Engineer: The target is a bacterial YopX family protein: MRKIIFRAKKTADKEWVLGGYVQAIQTDKETGFNKDTHFVMENNGLANEVDPETVCQYTGLTDKNGRKIFEGDICDFSVFDYNGSDTKYKGVVVYTGSRFMLWKSEKSEYYGSDGGFDLDWVVGQDDEFEIIGNIFYNPELIGD

The starting minibinder is: MDALILQYEEDGDKVTVTALNDDEFDDATTTATKEGNTYTGTVTRLDEDGKPETIFTFKFTPAQ

The predicted pose of the binder on its target:
Amino acid sequence: MRKIIFRAKKTADKEWVLGGYVQAIQTDKETGFNKDTHFVMENNGLANEVDPETVCQYTGLTDKNGRKIFEGDICDFSVFDYNGSDTKYKGVVVYTGSRFMLWKSEKSEYYGSDGGFDLDWVVGQDDEFEIIGNIFYNPELIGD
Amino acid sequence: MDALILQYEEDGDKVTVTALNDDEFDDATTTATKEGNTYTGTVTRLDEDGKPETIFTFKFTPAQ
């Protein structure tokens, strides 16, 4: 089982924070509507309110530089054939179907007629796998 | 809810969760159940009439 780490951007200053993840639901007594609030807490103590659209899971895998690979990371990678020839790709890490995959973008799985790739498999066969950015800071790195 | 102060203690396989929010929650009680690595819980206080009232519910997955 992978180590559990989340990252997200704090609402107060937009800085990243890593830690555990809390979702809290509070019902307004006058209206009956729910307020859904999200937090990431580094250790024991204050849970930092975060933007829920930026909450990313750690995949349990590291790139060639030892950096932890998270959901939303944009990565350069190769897929090798039987003869040792490679095709080079750029993709985003997505969590779908209870697994991490590499998709062409966060909105589009397919590289033409080919589907996305299983992340664990790609990292296992490509020792040059590299994080080059993420969709929050570097959306220009991913083609539409 | 503007702030959440959440404390938890690990003792082997057991984790106790305590929510320490703002001063409106001074007498609040936290209960939680664990499934896998995720706690689902409720923070409750007594209202002015002495009746239980839920302040919030939460789903908490601690970092490992």
């Amino acid at each position: 089982m992978r180590k559990i780490i989340f990252r997200a951007k704090k609402t107060a200053d937009k800085e990243w924070v890593l830690g555990g993840y809390v979702q809290a639901i509070q019902t307004d007594k006058e209206t009956g509507f729910n307020k859904d609030t999200h937090f990431v807490m580094e250790n024991n103590g204050l849970a930092n309110e975060v933007d829920p659209e930026t909450v990313c899971q750690y995949t349990g895998l590291t790139d060639k530089n030892g950096r932890k690979i998270f959901e939303g990371d944009i990565c350069d990678f190769s897929v090798f054939d039987y003869n040792g020839s490679d095709t080079k790709y750029k993709g985003v890490v997505v969590y779908t179907g209870s697994r991490f995959m590499l998709w062409k973008s966060e909105k589009s799985e397919y590289y033409g007629s080919d589907g996305g790739f299983d992340l664990d498999w790609v990292v296992g066969q490509d020792d040059e796998f590299e994080i080059i950015g993420n969709i929050f800071y570097n959306p220009e790195l991913i083609g539409d | 809810m503007d702030a959440l102060i959440l404390q938890y203690e690990e003792d082997g396989d057991k984790v106790t969760v305590t929510a320490l929010n703002d001063d409106e929650f001074d007498d609040a009680t936290t209960t939680a159940t664990k499934e896998g690595n995720t706690y689902t819980g409720t923070v409750t206080r007594l209202d002015e009439d002495g009746k239980p009232e839920t302040i919030f519910t939460f789903k908490f997955t601690p970092a490992q």

All structures and binding effects here are computed, not measured.

The first variant is I55T, where the binder's isoleucine only grazes target Q26. Does it bind better or worse than the start?

Analyst: Far worse, by prediction. No reliable bound arrangement emerges, which that slight contact doesn't explain. The start remains our reference, the design to beat.

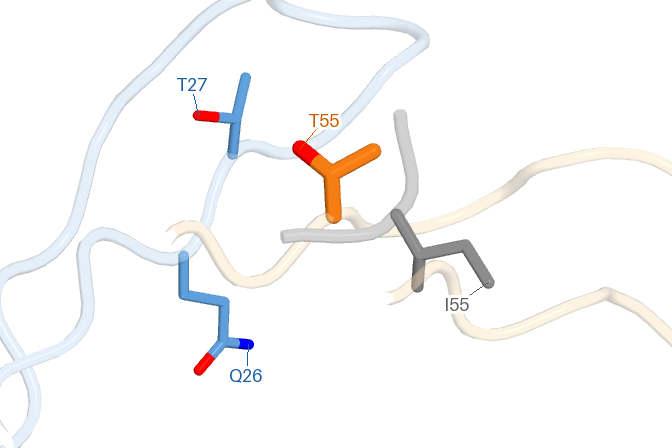
Binder I55T near target Q26 and T27, with the old side chain gray, the new one orange and target residues blue. These views use one predicted model apiece and draw its polar contacts as dashes; the text counts only contacts that most of the models share.

Engineer: Next come E10S, E24D, T57E and F60I together. Neither old glutamate has a steady contact, T57 pairs backbones with target I25, and F60 rests on target V22 and M41. Tell me if this compromises binding.

Analyst: It doesn't; predicted binding strengthens, and this becomes the reference. D24 gains a salt bridge to target K29, while E57 and I60 keep the old contacts. Binder L4 trades its hydrogen bond with target A47 for one with E49, and binder L6 releases target G45, suggesting that the first strand slides along the target. No single substitution can be credited.

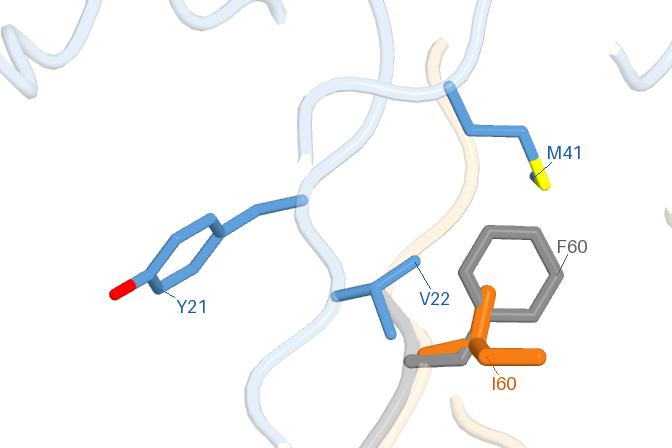
Binder F60I with target Y21, V22 and M41.

Engineer: Binder Y8 lies against target V22, M41, G45 and A47. Does Y8L push affinity up or down?

Analyst: Sharply down, in the prediction, with no dependable pose. A lone leucine may cover too little of this nonpolar patch.

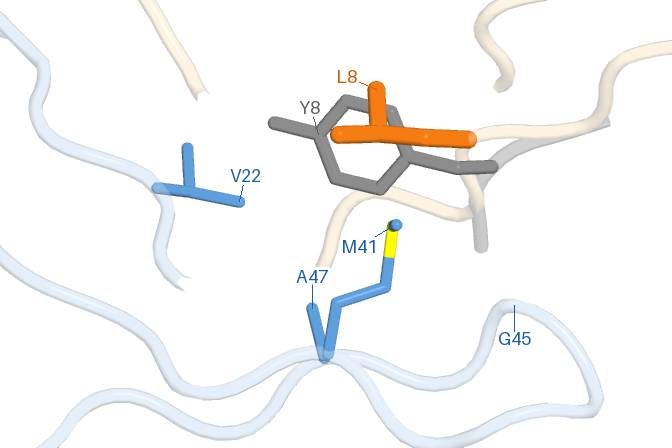
Binder Y8L, overlaid on the earlier pose, with target V22, M41, G45 and A47.

Engineer: Binder I5 brushes target L46, A47 and N48. How does binding shift, if at all, with I5Q?

Analyst: It is predicted to shift upward, so Q5 joins the reference. Glutamine lies against target L46 and hydrogen-bonds to N48, probably suiting a spot where nonpolar and polar groups adjoin.

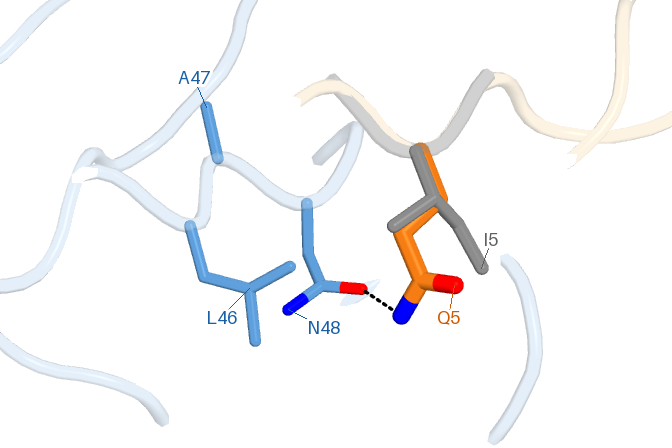
Binder I5Q with target L46, A47 and N48.

Engineer: I'm deciding whether to order F56N with I60T. F56 covers target A24, Q26 and F39, and I60 meets target V22 and M41. Better or worse?

Analyst: Worse; predicted binding drops steeply, and the binder can't be placed reliably. Making both side chains small and polar at once likely removes too much hydrophobic contact.

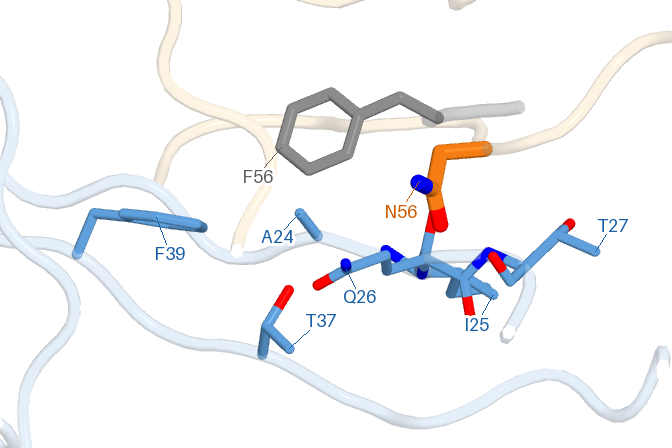
Binder F56N, overlaid on the earlier pose, with target A24, Q26 and F39.

Engineer: Do A3L and Q5H together compromise binding? A3 touches target T11, and Q5 engages target L46 and N48.

Analyst: Yes, severely, as modelled. Neither new residue holds a steady contact, and binder L4 loses its hydrogen bonds to target E49. New contacts appear elsewhere, suggesting that the binder settles differently, though either substitution could be responsible.

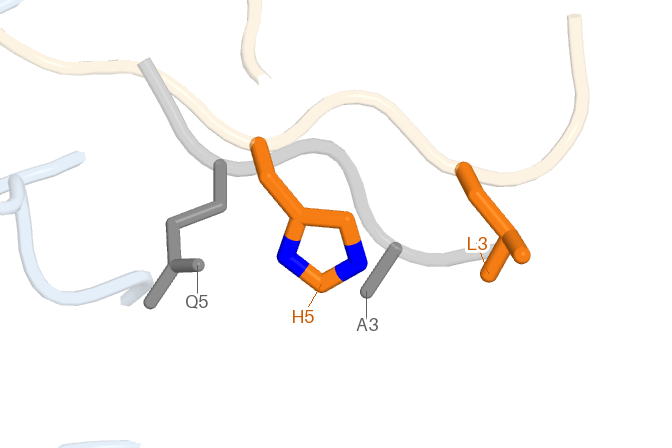
Binder A3L and Q5H, with the old binder overlaid on the new pose and no target residue near enough to draw.

Engineer: Binder L4 rests on target F39 and pairs backbones with E49, while binder D24 has its salt bridge to target K29. Does L4N with D24E move affinity up or down?

Analyst: Down, by prediction. N4 keeps the backbone pairing but leaves target F39, E24 scarcely reaches target K29, and binder A3 loses target T11. Lost packing and the lost salt bridge could both contribute.

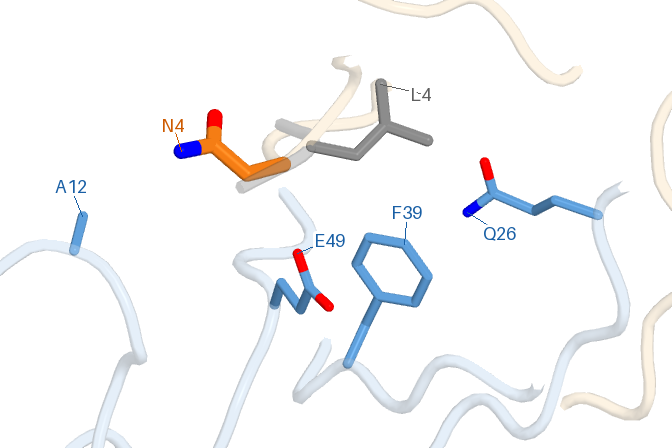
Binder L4N with target A12, Q26, F39 and E49.

Engineer: How does binding shift with M1L and F58Q? M1 only skims target D28, and F58 skims target V22, Q23 and A24.

Analyst: The predicted shift is far downward, with no trustworthy pose. Such light contacts don't account for it. F58 might support the binder's own fold, but its effect isn't isolated.

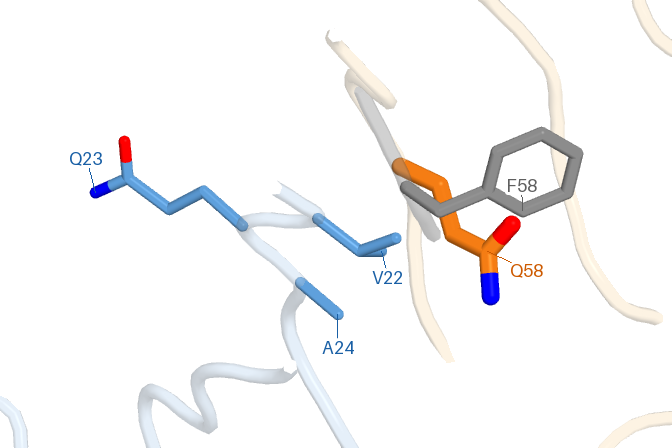
Binder F58Q, overlaid on the earlier pose, with target V22, Q23 and A24.

Engineer: Is A3S better or worse than the reference? That loop alanine sits against target T11.

Analyst: Neither; predicted binding is about the same, so A3 stays. Serine hydrogen-bonds to target T11 and the backbone of A12, but those bonds may merely replace ones made with water.

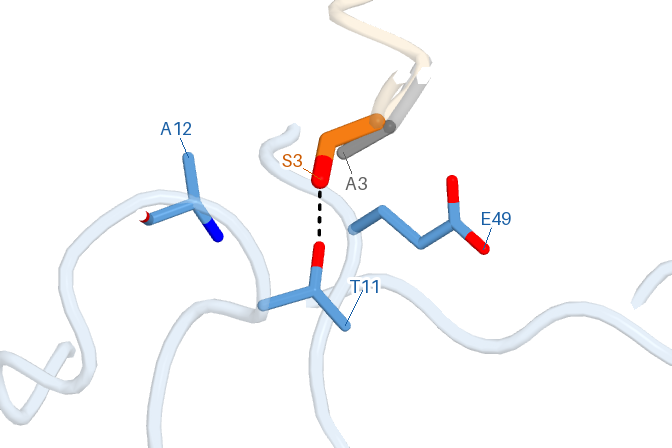
Binder A3S with target T11, A12 and E49.

Engineer: Near the binder's tail, A63 touches target G19. Tell me if A63V compromises binding.

Analyst: Yes, predicted binding is heavily compromised. Valine still meets target G19, so the contacts offer no explanation. Its branching may be awkward so close to the target's backbone.

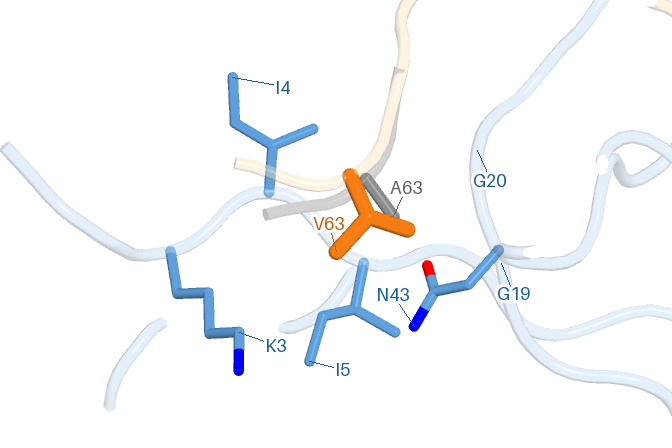
Binder A63V with target I4, I5, G19 and G20.

Engineer: Binder Q7 hydrogen-bonds to the backbone of target N44, and binder E57 pairs backbones with target I25. Do Q7K and E57T together push affinity up or down?

Analyst: Neither direction, the prediction suggests, and the reference stands. Both interactions persist, plausibly because lysine also donates hydrogen bonds and strand pairing needs no particular side chain at 57.

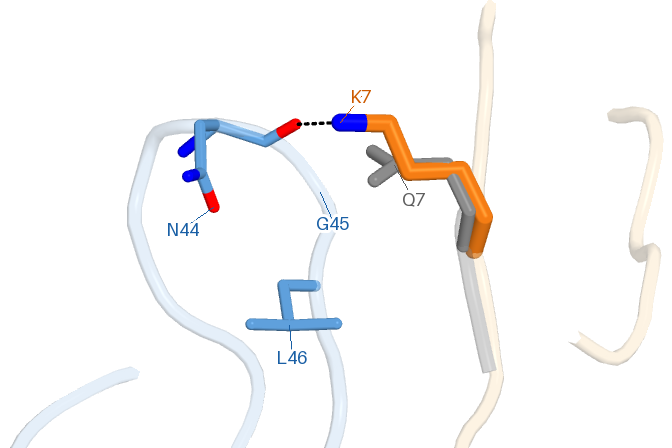
Binder Q7K with target N44, G45 and L46.

Engineer: What shift comes with Y8L plus S10L? Y8 covers target V22, M41, G45 and A47, while S10 has no steady partner.

Analyst: An upward one in predicted binding, making this the reference. L8 keeps target M41 and A47 and the backbone bond to G45, while binder L10 and P62 now also touch M41. Since Y8L alone fares so poorly in an earlier reference, the second leucine probably supplies coverage that the first lacks. Two positions apart on a strand, they face the same way.

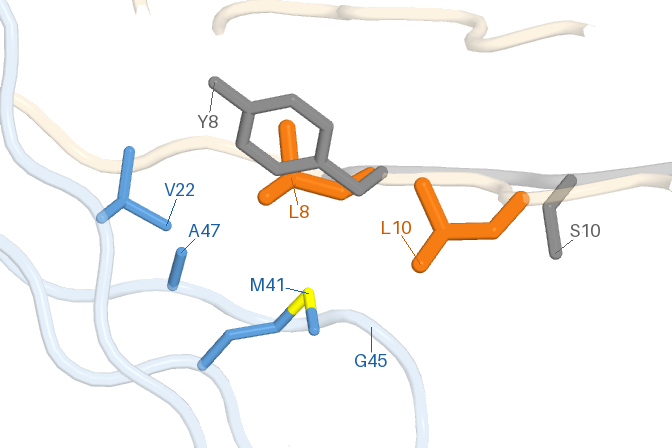
Binder Y8L and S10L with target V22, M41, G45 and A47.

Engineer: Binder F58 lightly contacts target V22, Q23 and A24. Would F58W bind better or worse?

Analyst: Worse; expected binding drops. Tryptophan settles against target A24, but binder Q5 loses its packing with target L46. The larger ring may disturb how the binder sits.

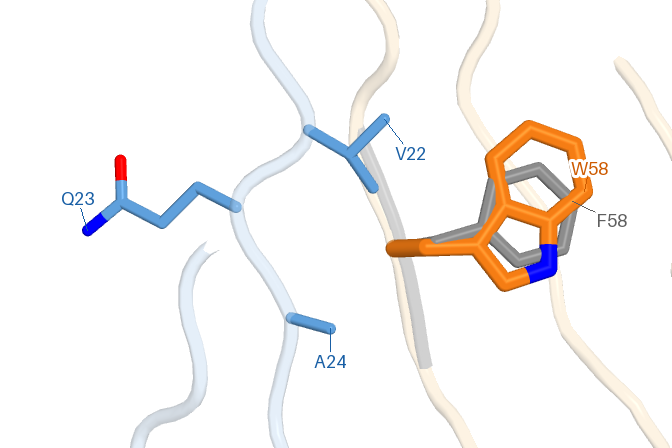
Binder F58W with target V22, Q23 and A24.

Engineer: Binder L6 leans on target F39 and pairs backbones with A47. Does L6M compromise binding?

Analyst: No, predicted binding is intact but no better, so L6 stays. Methionine keeps both contacts and adds packing against target A47, while binder A3 loses a contact with target A12. Either flexible hydrophobic side chain seems adequate.

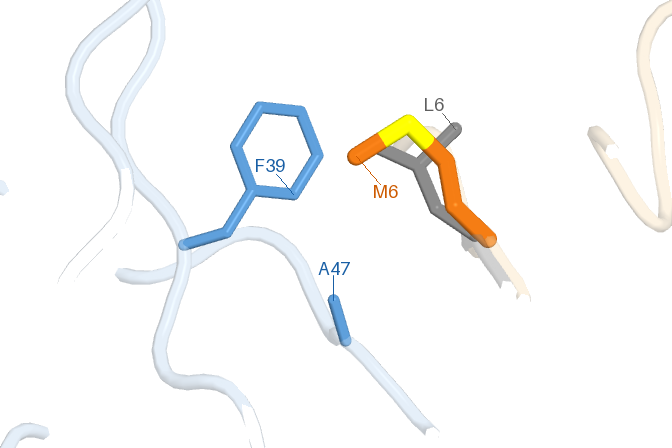
Binder L6M with target F39 and A47.

Engineer: I'd welcome your opinion on L4Y with A63L. L4 contacts target F39 and E49, and A63 contacts target G19. Up or down?

Analyst: Computed affinity goes down. Y4 adds a hydrogen bond to target Q26 and L63 reaches target I5, but binder Q5 slips off target L46. Given A63V, bulk at 63 is a plausible cause, although the tyrosine can't be cleared.

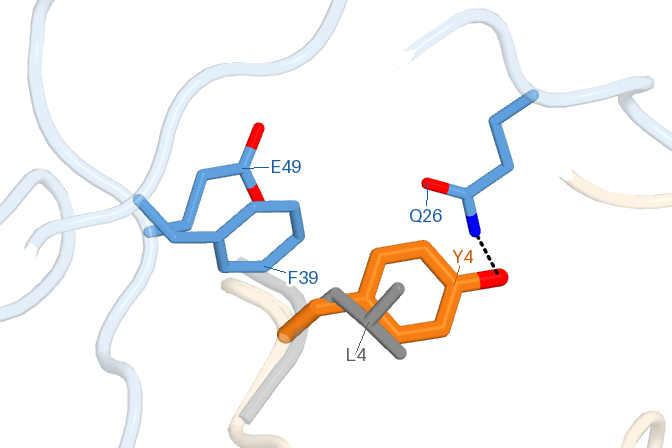
Binder L4Y with target Q26, F39 and E49.

Engineer: Does binding shift with F56T and E57I? F56 spans target A24, Q26 and F39, and E57 pairs with target I25.

Analyst: It doesn't shift appreciably in the prediction, and the reference holds. I57 keeps the pairing, and T56 touches and hydrogen-bonds to target Q26, perhaps offsetting the missing ring. Binder Q5 again loses target L46, so that loss alone needn't be costly.

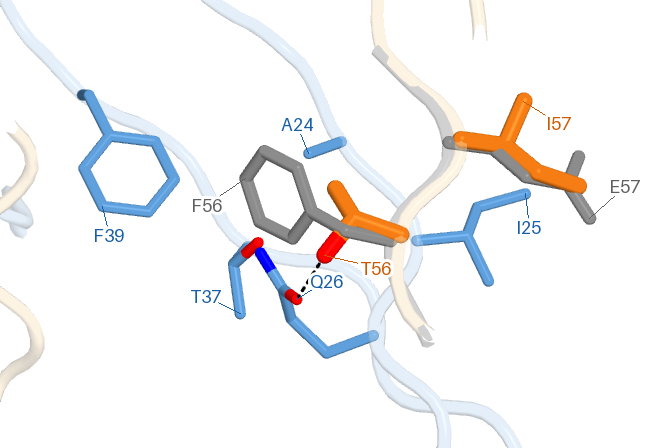
Binder F56T and E57I with target A24, I25, Q26 and F39.

Engineer: Consider Q5R, L6F, F58W and P62F together. On the target, Q5 engages L46 and N48, L6 meets F39 and A47, F58 grazes V22 through A24, and P62 touches M41. Better or worse?

Analyst: Much worse, as predicted, with no credible bound arrangement. Four larger side chains may overcrowd the interface, though only F58W is seen to be unfavorable alone.

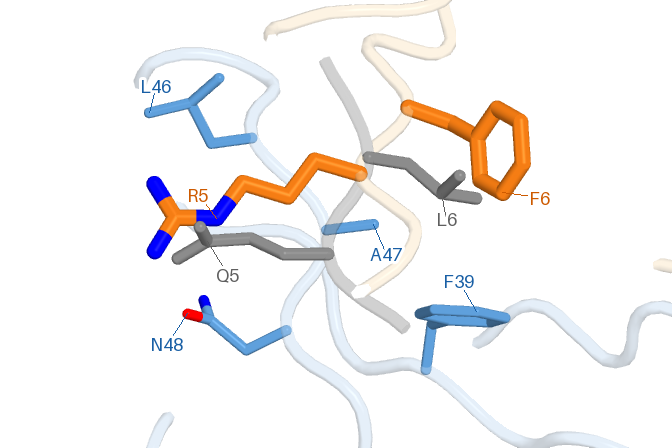
Binder L6F and Q5R with target F39, L46, A47 and N48.

Engineer: Tell me if combining L8Y, E53W, I55Y and I60T compromises binding. L8 sits on target M41 and A47, E53 brushes target K29, I55 pairs backbones with target T27, and I60 meets target V22 and M41.

Analyst: Yes, modelled binding is compromised. Y8 regains its broad contacts, W53 lies against target T27 and K29, and Y55 and T60 keep the old partners. However, binder D24 loses its salt bridge to target K29. That loss, or polarity at 60, may outweigh the added packing.

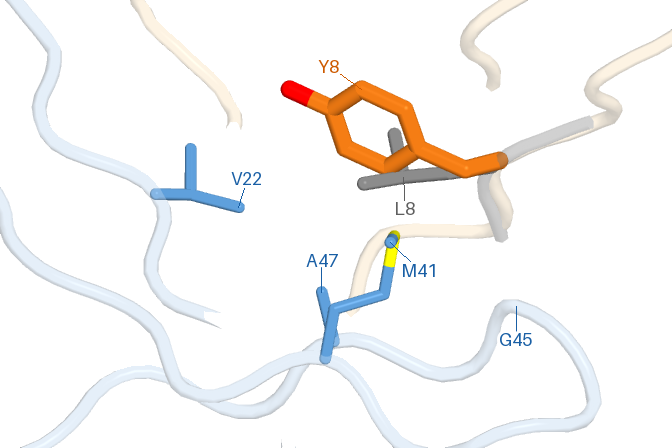
Binder L8Y with target V22, M41, G45 and A47.

Engineer: Which design is best overall?

Analyst: The one carrying I5Q, Y8L, E10L, E24D, T57E and F60I relative to the start. It is predicted to bind far better, with a confidently modelled interface: MDALQLQLELDGDKVTVTALNDDDFDDATTTATKEGNTYTGTVTRLDEDGKPETIFEFKITPAQ

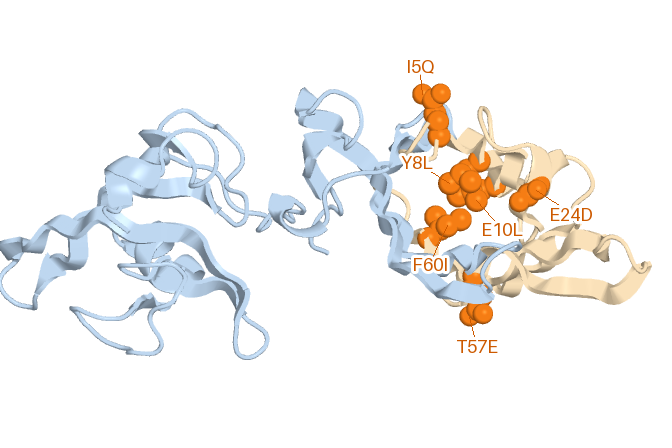
The final complex, with the target pale blue, the binder pale orange and side chains that differ from the start as orange spheres.

Engineer: What does this target want from a binder?

Analyst: The predictions favor two stretches of backbone pairing: binder positions 4, 6 and 8 with target E49, A47 and G45, and binder 55, 57, 59 and 61 with target T27, I25, Q23 and Y21.

Between them, they favor hydrophobic cover for target V22, F39, M41 and A47: leucine at binder 4, leucine or methionine at 6, leucines together at 8 and 10, and isoleucine at 60. At the edges, they favor glutamine at 5 for target N48 and, less certainly, aspartate at 24 for target K29. Binder positions 7 and 57 appear tolerant, 3 accepts alanine or serine, and 56 accepts phenylalanine or threonine.

They disfavor threonine at 55, leucine at 8 without its partner at 10, enlarging A63, replacing F58, and making 56 and 60 polar together. Extra contacts alone don't ensure better predicted binding, and a residue that hardly meets the target may still be worth keeping.